# Designing a minibinder against CheW

An arginine rises from a strand among the valines at this site on CheW, a chemotaxis protein from Sphingomonas. The binder facing it has 74 residues. Structures and changes in binding all come from computer prediction, with nothing measured in a laboratory.

Target sequence: MTALHLIVRIAGQQVALPAGPVDSVIRIDTISPVPCVPSHIAGLVALRSRVLTIVDCLDSLGLGRSLRTGVQCAVAVTIDGHRYGLLVDAVLDVVTIAEAPRPVDLALSPGWARAACGLVEHDGAALLLLDPAALVAGPAAA

Starting binder: MNEKEEYFDLLYQDAEEEYKAFKREGKGDPEKLKELEEILKELEEIKKDKNPEEFKKKVLKALIRFLNIIEEDQ

Structure prediction before any mutation:
């Protein structure tokens, strides 16, 4: 569904994610660390019969590590057959935005610029549309 | 069983276990528990929706409402 978007908060900012790759929204409390991975990969979570790779979106954007304390909110996504959990501050809504995203015409820091793939309108405000695959990939060759 | 039914059953089971944990912890007042129960019933009705676009939107909306209720402290 290309017109369906998930509205989340990351780094205190409302942003949109395309809902196509989104499987669910979930709560996570314990992340198993994995050695020798890029810093934006927080670890693994076993959820029922599924294993998700947990992505620290704040770290992926170059904004420092999330605190990862207590129960955390995540967006479960599948990208190229692999399951990920994107750590977010909150999941706010799911909406239909039929208009095509417009180009980003804002000066953005490198992390945001890498992850943003457009601007969409929601409730009278322009929101960055982030590419979940870019969040998963993180900064180039750290 | 088709992948949609397997996907839904897994999500529903997850939500049901979250409800049971929330109730066991004694955190929810009667109104929150009633709201969570109504959302679980709503999910069962959504399972019957034949429109794939509406199905996904309705499931995600219901789950967001569900999780927000659990995250609210009194």

That arginine is the target's Arg27, and Arg48 and Arg50 also lie at the site. Binder helix 1 initially meets all three, while helix 3 lies along target strands bearing Leu4, Val25, Val91 and Val94 and also reaches Arg27. Each variant edits the binder and is compared with the baseline, the best design so far.

## Lys57Tyr and Ile70Gln

Problem: What follows from putting an aromatic ring and an amide into helix 3?

Solution: The variant is predicted to bind more weakly. Tyr57 keeps the lysine's contact with target Leu4 and adds Val94, but loses the hydrogen bond to Thr96. Gln70 only grazes target Arg27, where isoleucine rested. The binder also shifts, and this pair alone cannot show which edit is responsible.

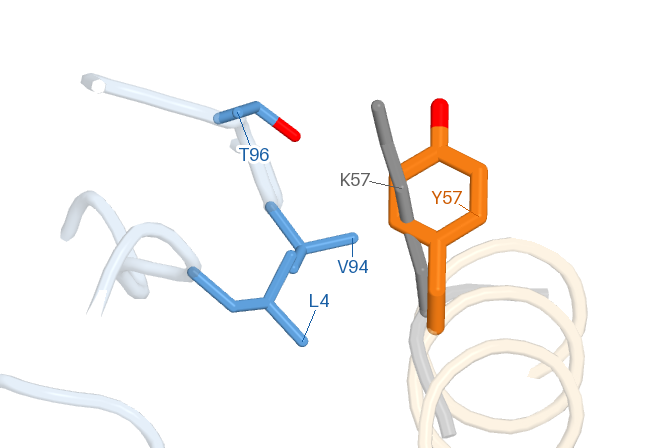
Lys57Tyr beside target Leu4, Val94 and Thr96, with the old side chain gray, the new one orange and target residues blue. Dashes in these pictures mark polar contacts in a single prediction; a bond that most other predictions lack is treated as absent in the text.

## Ile70Tyr

Problem: How does a ring at position 70 fare against target Arg27?

Solution: Predicted affinity falls. Tyrosine still touches Arg27, but binder Tyr7 loses its hydrogen bond to the target's Asp23 backbone, and binder Leu60 leaves Val22. The bulk may disturb the wider fit.

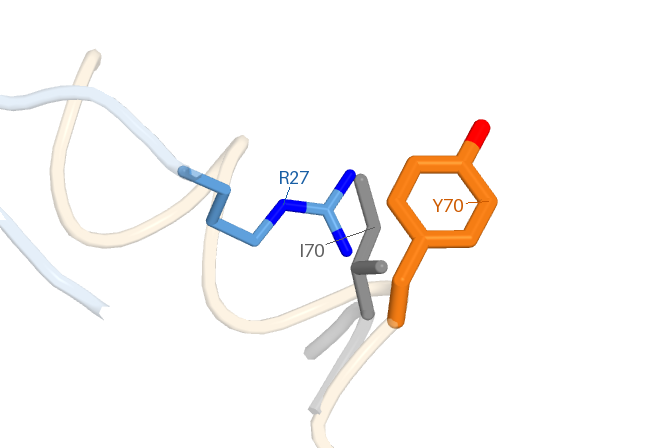
Ile70Tyr with target Arg27.

## Glu53Leu and Leu60Phe

Problem: What does more hydrophobic bulk in helix 3 do?

Solution: The modelled interface deteriorates. Leu53 reaches target Met1, where glutamate had no lasting partner, and Phe60 keeps leucine's contacts with Val22, Ser24 and Val94. However, the binder moves, and its Glu18 loses a salt bridge to target Arg27. Either edit could be the cause.

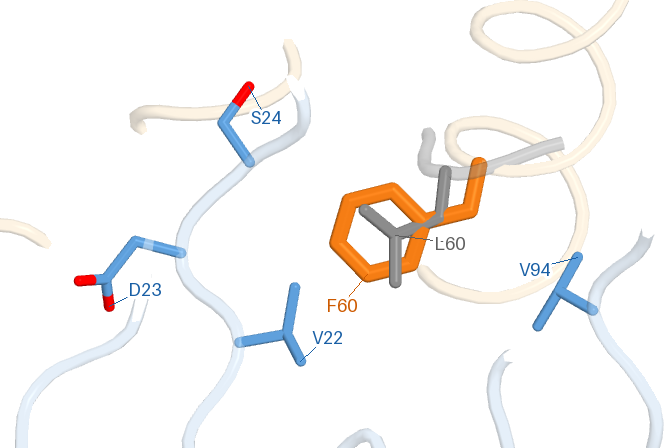
Leu60Phe among target Val22, Asp23, Ser24 and Val94.

## Lys57Tyr

Problem: What does this tyrosine do alone?

Solution: It is predicted to be neutral. Contact with target Leu4 remains, and new contact with Val94 may offset the lost hydrogen bond to Thr96. The first variant's decline therefore probably involved Ile70Gln, alone or in combination.

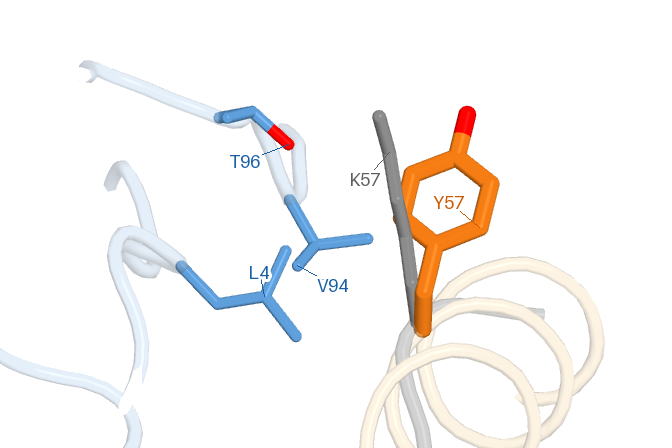
Lys57Tyr with target Leu4, Val94 and Thr96.

## Lys57Val

Problem: How does a short, branched side chain fare here?

Solution: The edit is predicted to impair binding. Valine touches target Leu4 but has neither lysine's bond to Thr96 nor tyrosine's contact with Val94. Position 57 seems to need enough reach for a partner beyond Leu4.

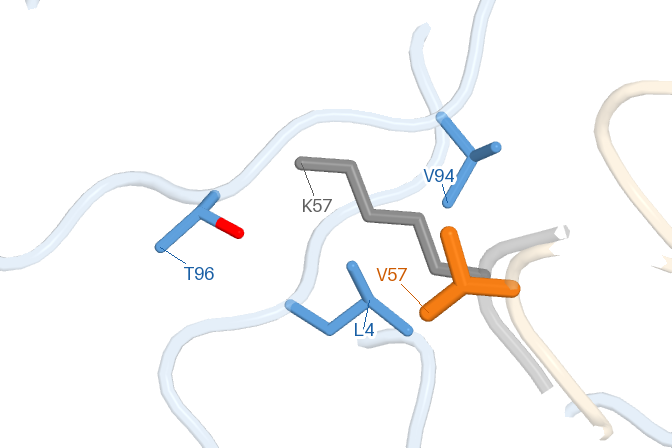
Lys57Val with target Leu4, Val94 and Thr96.

## Glu3Lys and Leu10Asn

Problem: What happens when helix 1 takes a charge reversal and a new amide?

Solution: The variant is predicted to bind more tightly. Leu10 lay against target Arg50, whereas Asn10 hydrogen-bonds to Arg48, plausibly a better match for this polar patch. Neither residue at position 3 has a persistent target contact, though a charge can act at a distance, so the credit cannot be divided. Both edits enter the baseline.

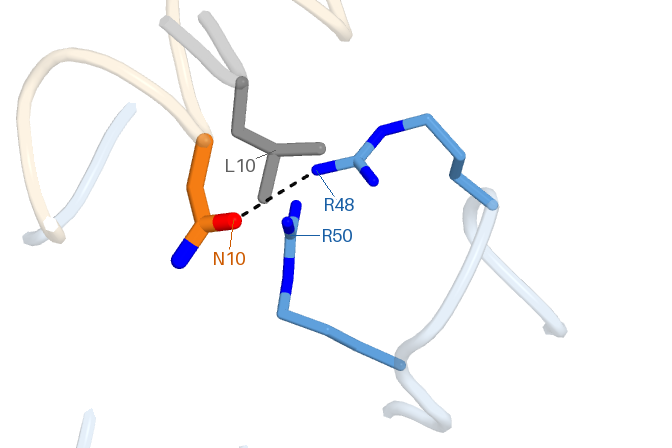
Leu10Asn with target Arg48 and Arg50.

## Gln13Glu and Lys56Ala

Problem: What comes of adding an acid to helix 1 while trimming a lysine in helix 3?

Solution: Predicted affinity drops. Glu13 turns glutamine's hydrogen bond with target Arg48 into a salt bridge. Ala56 hardly reaches target Leu4 and gives up lysine's hydrogen bonds to the backbone of Ala19, Gly20 and Val22. That loss is the likelier cause, although it is not tested alone.

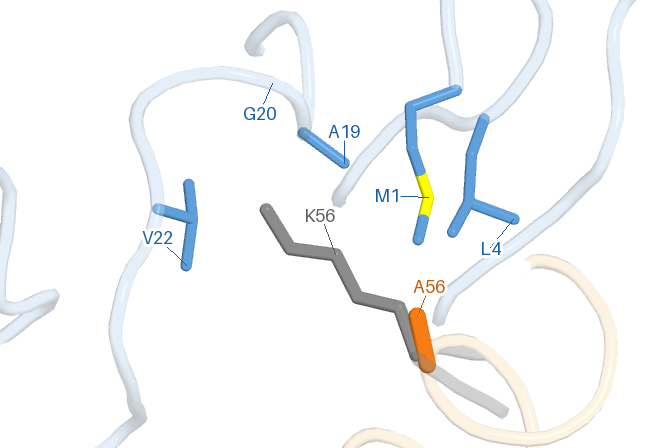
Lys56Ala with target Met1, Leu4, Ala19, Gly20 and Val22.

## Lys56Gly and Leu63Ala

Problem: How does helix 3 respond to two smaller residues?

Solution: The pair is predicted to be deleterious. Gly56 loses lysine's hold on target Leu4 and the nearby loop, while Ala63 still touches Val25, as leucine did. Lost bonds, less buried surface and glycine's tendency to loosen helices could all contribute.

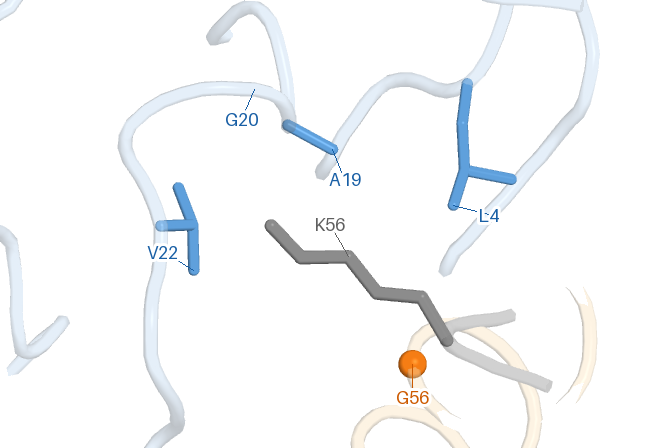
Lys56Gly with target Leu4, Ala19, Gly20 and Val22.

## Gln13Asp

Problem: What does a short acid do beside target Arg48?

Solution: Predicted binding is essentially unchanged. Asp13 stays against Arg48 without forming a salt bridge, and the hydrogen bonds from binder positions 13 and 10 to that arginine disappear. Those bonds appear dispensable here, so the earlier gain may have another source.

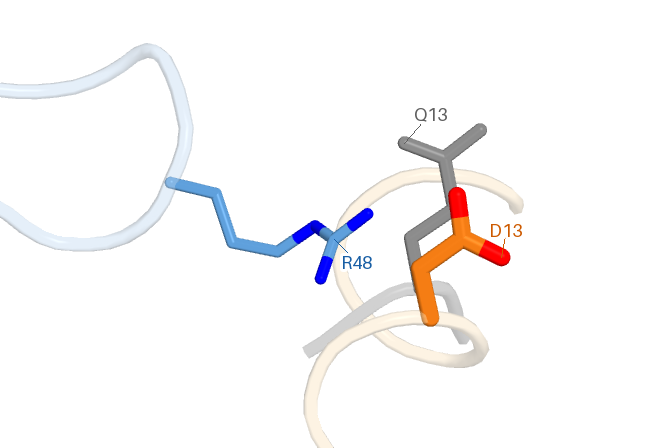
Gln13Asp with target Arg48.

## Lys56Gln and Leu60Val

Problem: What results from shortening these neighbours on one face of helix 3?

Solution: The variant is predicted to bind far more weakly. Gln56 retains target Leu4 and backbone bonds to Ala19 and Val22, but loses Gly20 and carries no charge. Val60 keeps Val94 while leaving Val22 and Ser24, and binder Lys57 loses its bond to Thr96. Together the edits probably loosen this whole stretch.

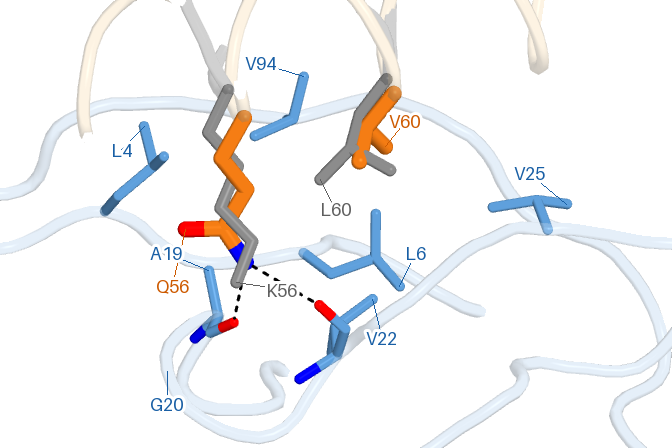
Lys56Gln and Leu60Val with target Leu4, Leu6, Ala19, Gly20, Val22, Val25 and Val94.

## Glu17Arg and Glu18Ile

Problem: What is the effect of replacing two adjacent acids in helix 1?

Solution: The modelled interface deteriorates. Position 17 swaps a faint contact with target Arg48 for one with Leu47, and Ile18 cannot make glutamate's salt bridge to Arg27. A more positive helix may sit poorly against these arginines.

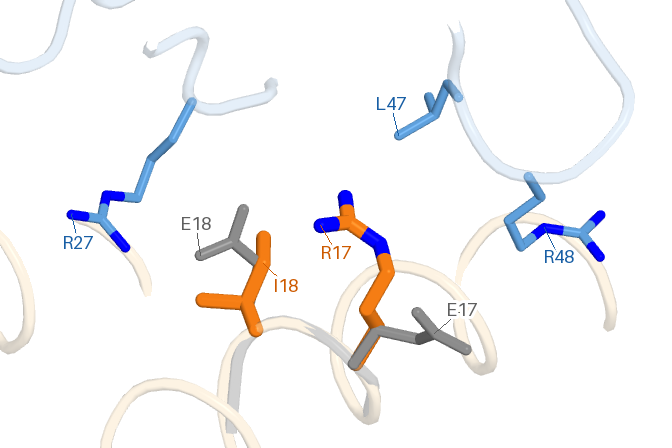
Glu18Ile and Glu17Arg with target Arg27, Leu47 and Arg48.

## Asp14Glu

Problem: What difference does one extra methylene make in helix 1?

Solution: The edit is predicted to impair binding. Asp14 touches target Leu47 and forms salt bridges with Arg48 and Arg50, whereas Glu14 merely brushes Arg48. Binder residues 10, 13 and 18 lose arginine contacts too, suggesting that the longer side chain unsettles its neighbours.

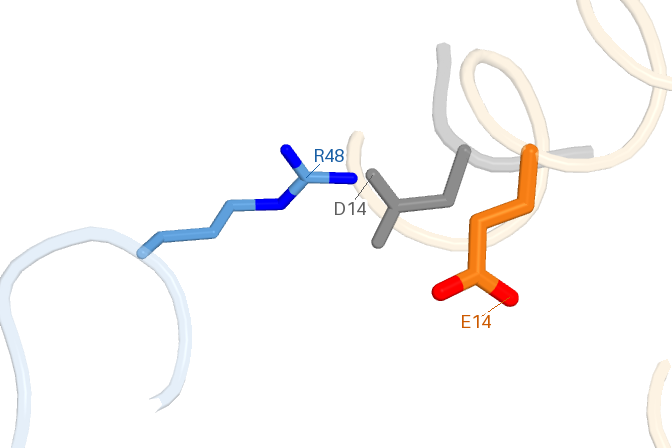
Asp14Glu near target Arg48, with the old binder overlaid on the new pose.

## Glu18Asp

Problem: How does a shorter acid fare opposite target Arg27?

Solution: The edit is predicted to be neutral. The salt bridge dwindles to a slight contact, so it seems inessential. Aspartate does preserve the negative charge, unlike the Glu17Arg and Glu18Ile pair.

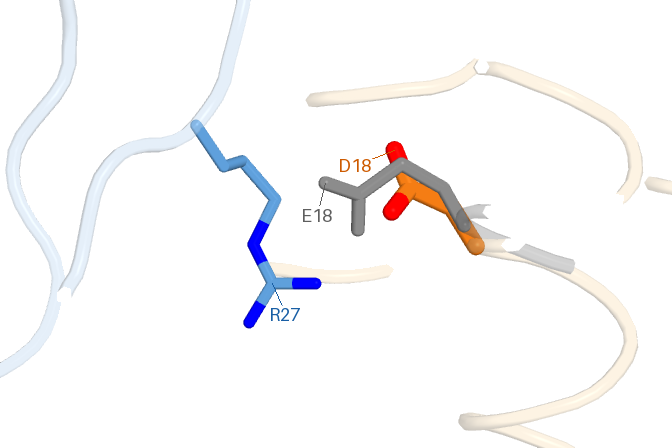
Glu18Asp with target Arg27.

## Leu63Phe

Problem: What happens when a ring faces target Val25 from helix 3?

Solution: Predicted affinity falls. Phe63 touches Val25 as leucine did, but binder Leu60 loses target Val22 and Ser24. The ring may prop the helix away from the strand.

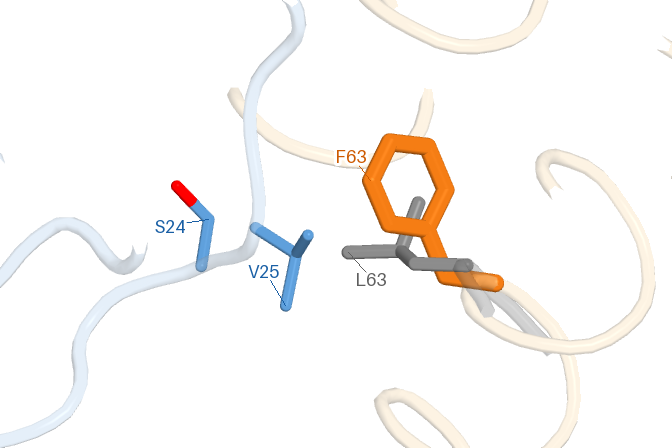
Leu63Phe with target Ser24 and Val25.

## Asp14Asn

Problem: What if position 14 keeps its size but loses its charge?

Solution: Predicted affinity holds about steady. Asn14 gives up the salt bridges to target Arg48 and Arg50 and only skims Ile26 and Leu47, while binder Lys61 gains a bond to the target's Val94 backbone. Set beside Asp14Glu, this suggests that length matters more than charge here.

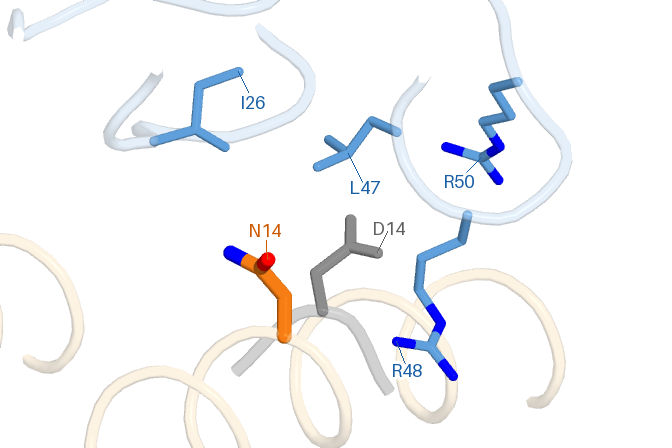
Asp14Asn with target Ile26, Leu47, Arg48 and Arg50.

## Gln13Lys

Problem: What does a positive charge do next to target Arg48?

Solution: The modelled interface is about as good as before. Lys13 lies against Arg48 without glutamine's hydrogen bond. With aspartate also neutral, position 13 appears indifferent to charge.

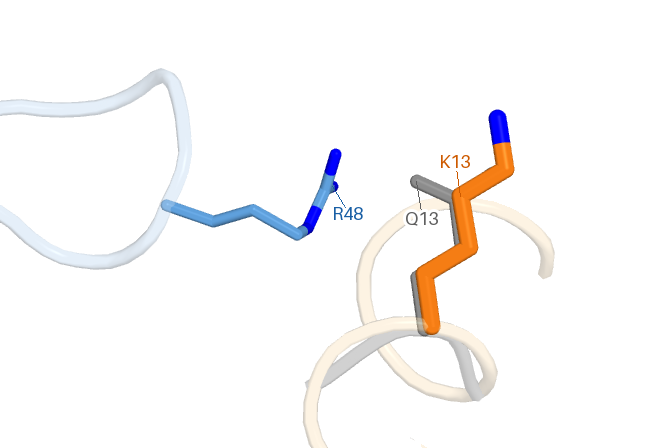
Gln13Lys with target Arg48.

## Tyr7Met

Problem: What follows when a ring in helix 1 becomes a flexible chain?

Solution: The edit is predicted to improve binding. Tyr7 lay against target Asp23 and hydrogen-bonded to its backbone, whereas Met7 settles against Ser24. Binder Lys3 and Glu6 gain salt bridges to Asp23 and Arg50 respectively, and Lys61 bonds to the Val94 backbone, although positions 10 and 13 lose their hydrogen bonds to Arg48. The slimmer side chain may let the binder seat more comfortably. Met7 joins the baseline.

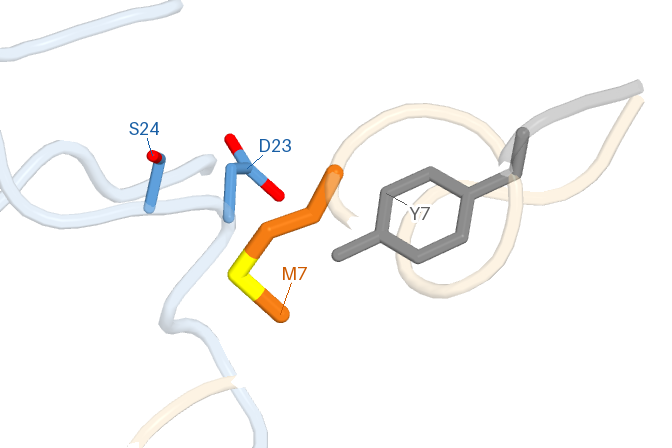
Tyr7Met near target Asp23 and Ser24, with the old binder overlaid on the new pose.

## Glu53Met and Lys57Tyr

Problem: What comes of replacing two charged residues in helix 3 with hydrophobic ones?

Solution: The variant is predicted to bind more weakly. Met53 trades a hydrogen bond with target Thr2 for contact with Leu4. Tyr57 loses the Thr96 bond and adds nothing, since lysine already reaches Val94 in this baseline. The salt bridges of binder Lys3 and Glu6 also vanish. Tyrosine's earlier neutrality may not carry over, so either edit could matter.

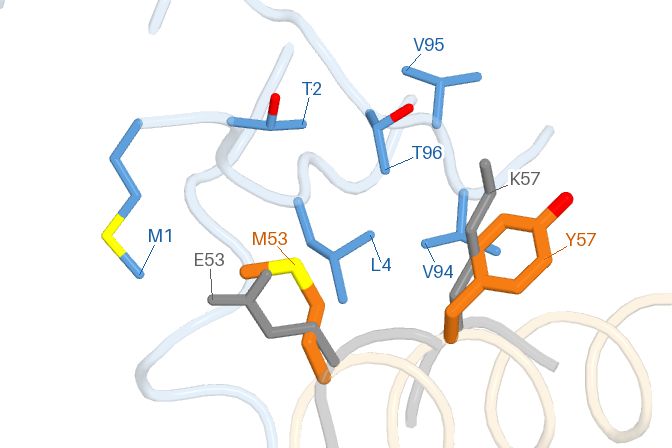
Lys57Tyr and Glu53Met with target Met1, Thr2, Leu4, Val94, Val95 and Thr96.

## The resulting design

The best design carries Glu3Lys, Tyr7Met and Leu10Asn. It is predicted to bind far more tightly than the starting binder, and its interface is modelled with confidence.

Final binder: MNKKEEMFDNLYQDAEEEYKAFKREGKGDPEKLKELEEILKELEEIKKDKNPEEFKKKVLKALIRFLNIIEEDQ

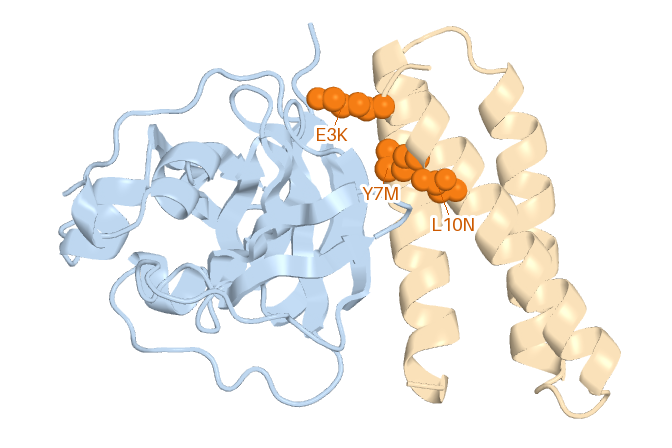
The final complex, with the target pale blue, the binder pale orange and side chains that differ from the start as orange spheres.

## What this target wants

The predictions favor keeping helix 3 as the anchor. Binder Leu60, Leu63, Ile64 and Leu67 lay aliphatic side chains over target Val25, Val91 and Val94. Lys56 bonds to the backbone of target Ala19, Gly20 and Val22, and Lys57 spans Leu4, Val94 and Thr96. Binder Lys61 and Glu71 add salt bridges to Asp93 and Arg27, although they, like Ile64 and Leu67, are never varied.

In helix 1, the predictions favor flexible methionine at 7, lysine at 3 facing target Asp23 together with asparagine at 10 beside Arg48, and a short polar residue at 14. Position 13 tolerates either charge, and 18 accepts either acid.

They disfavor the aromatic rings tried at 63 and 70, valine at 57 and glutamate at 14. Every variant altering Lys56, Leu60 or Glu53 is also predicted to bind more weakly, always with a second edit present. Across this site, overall fit appears to count for more than any single salt bridge.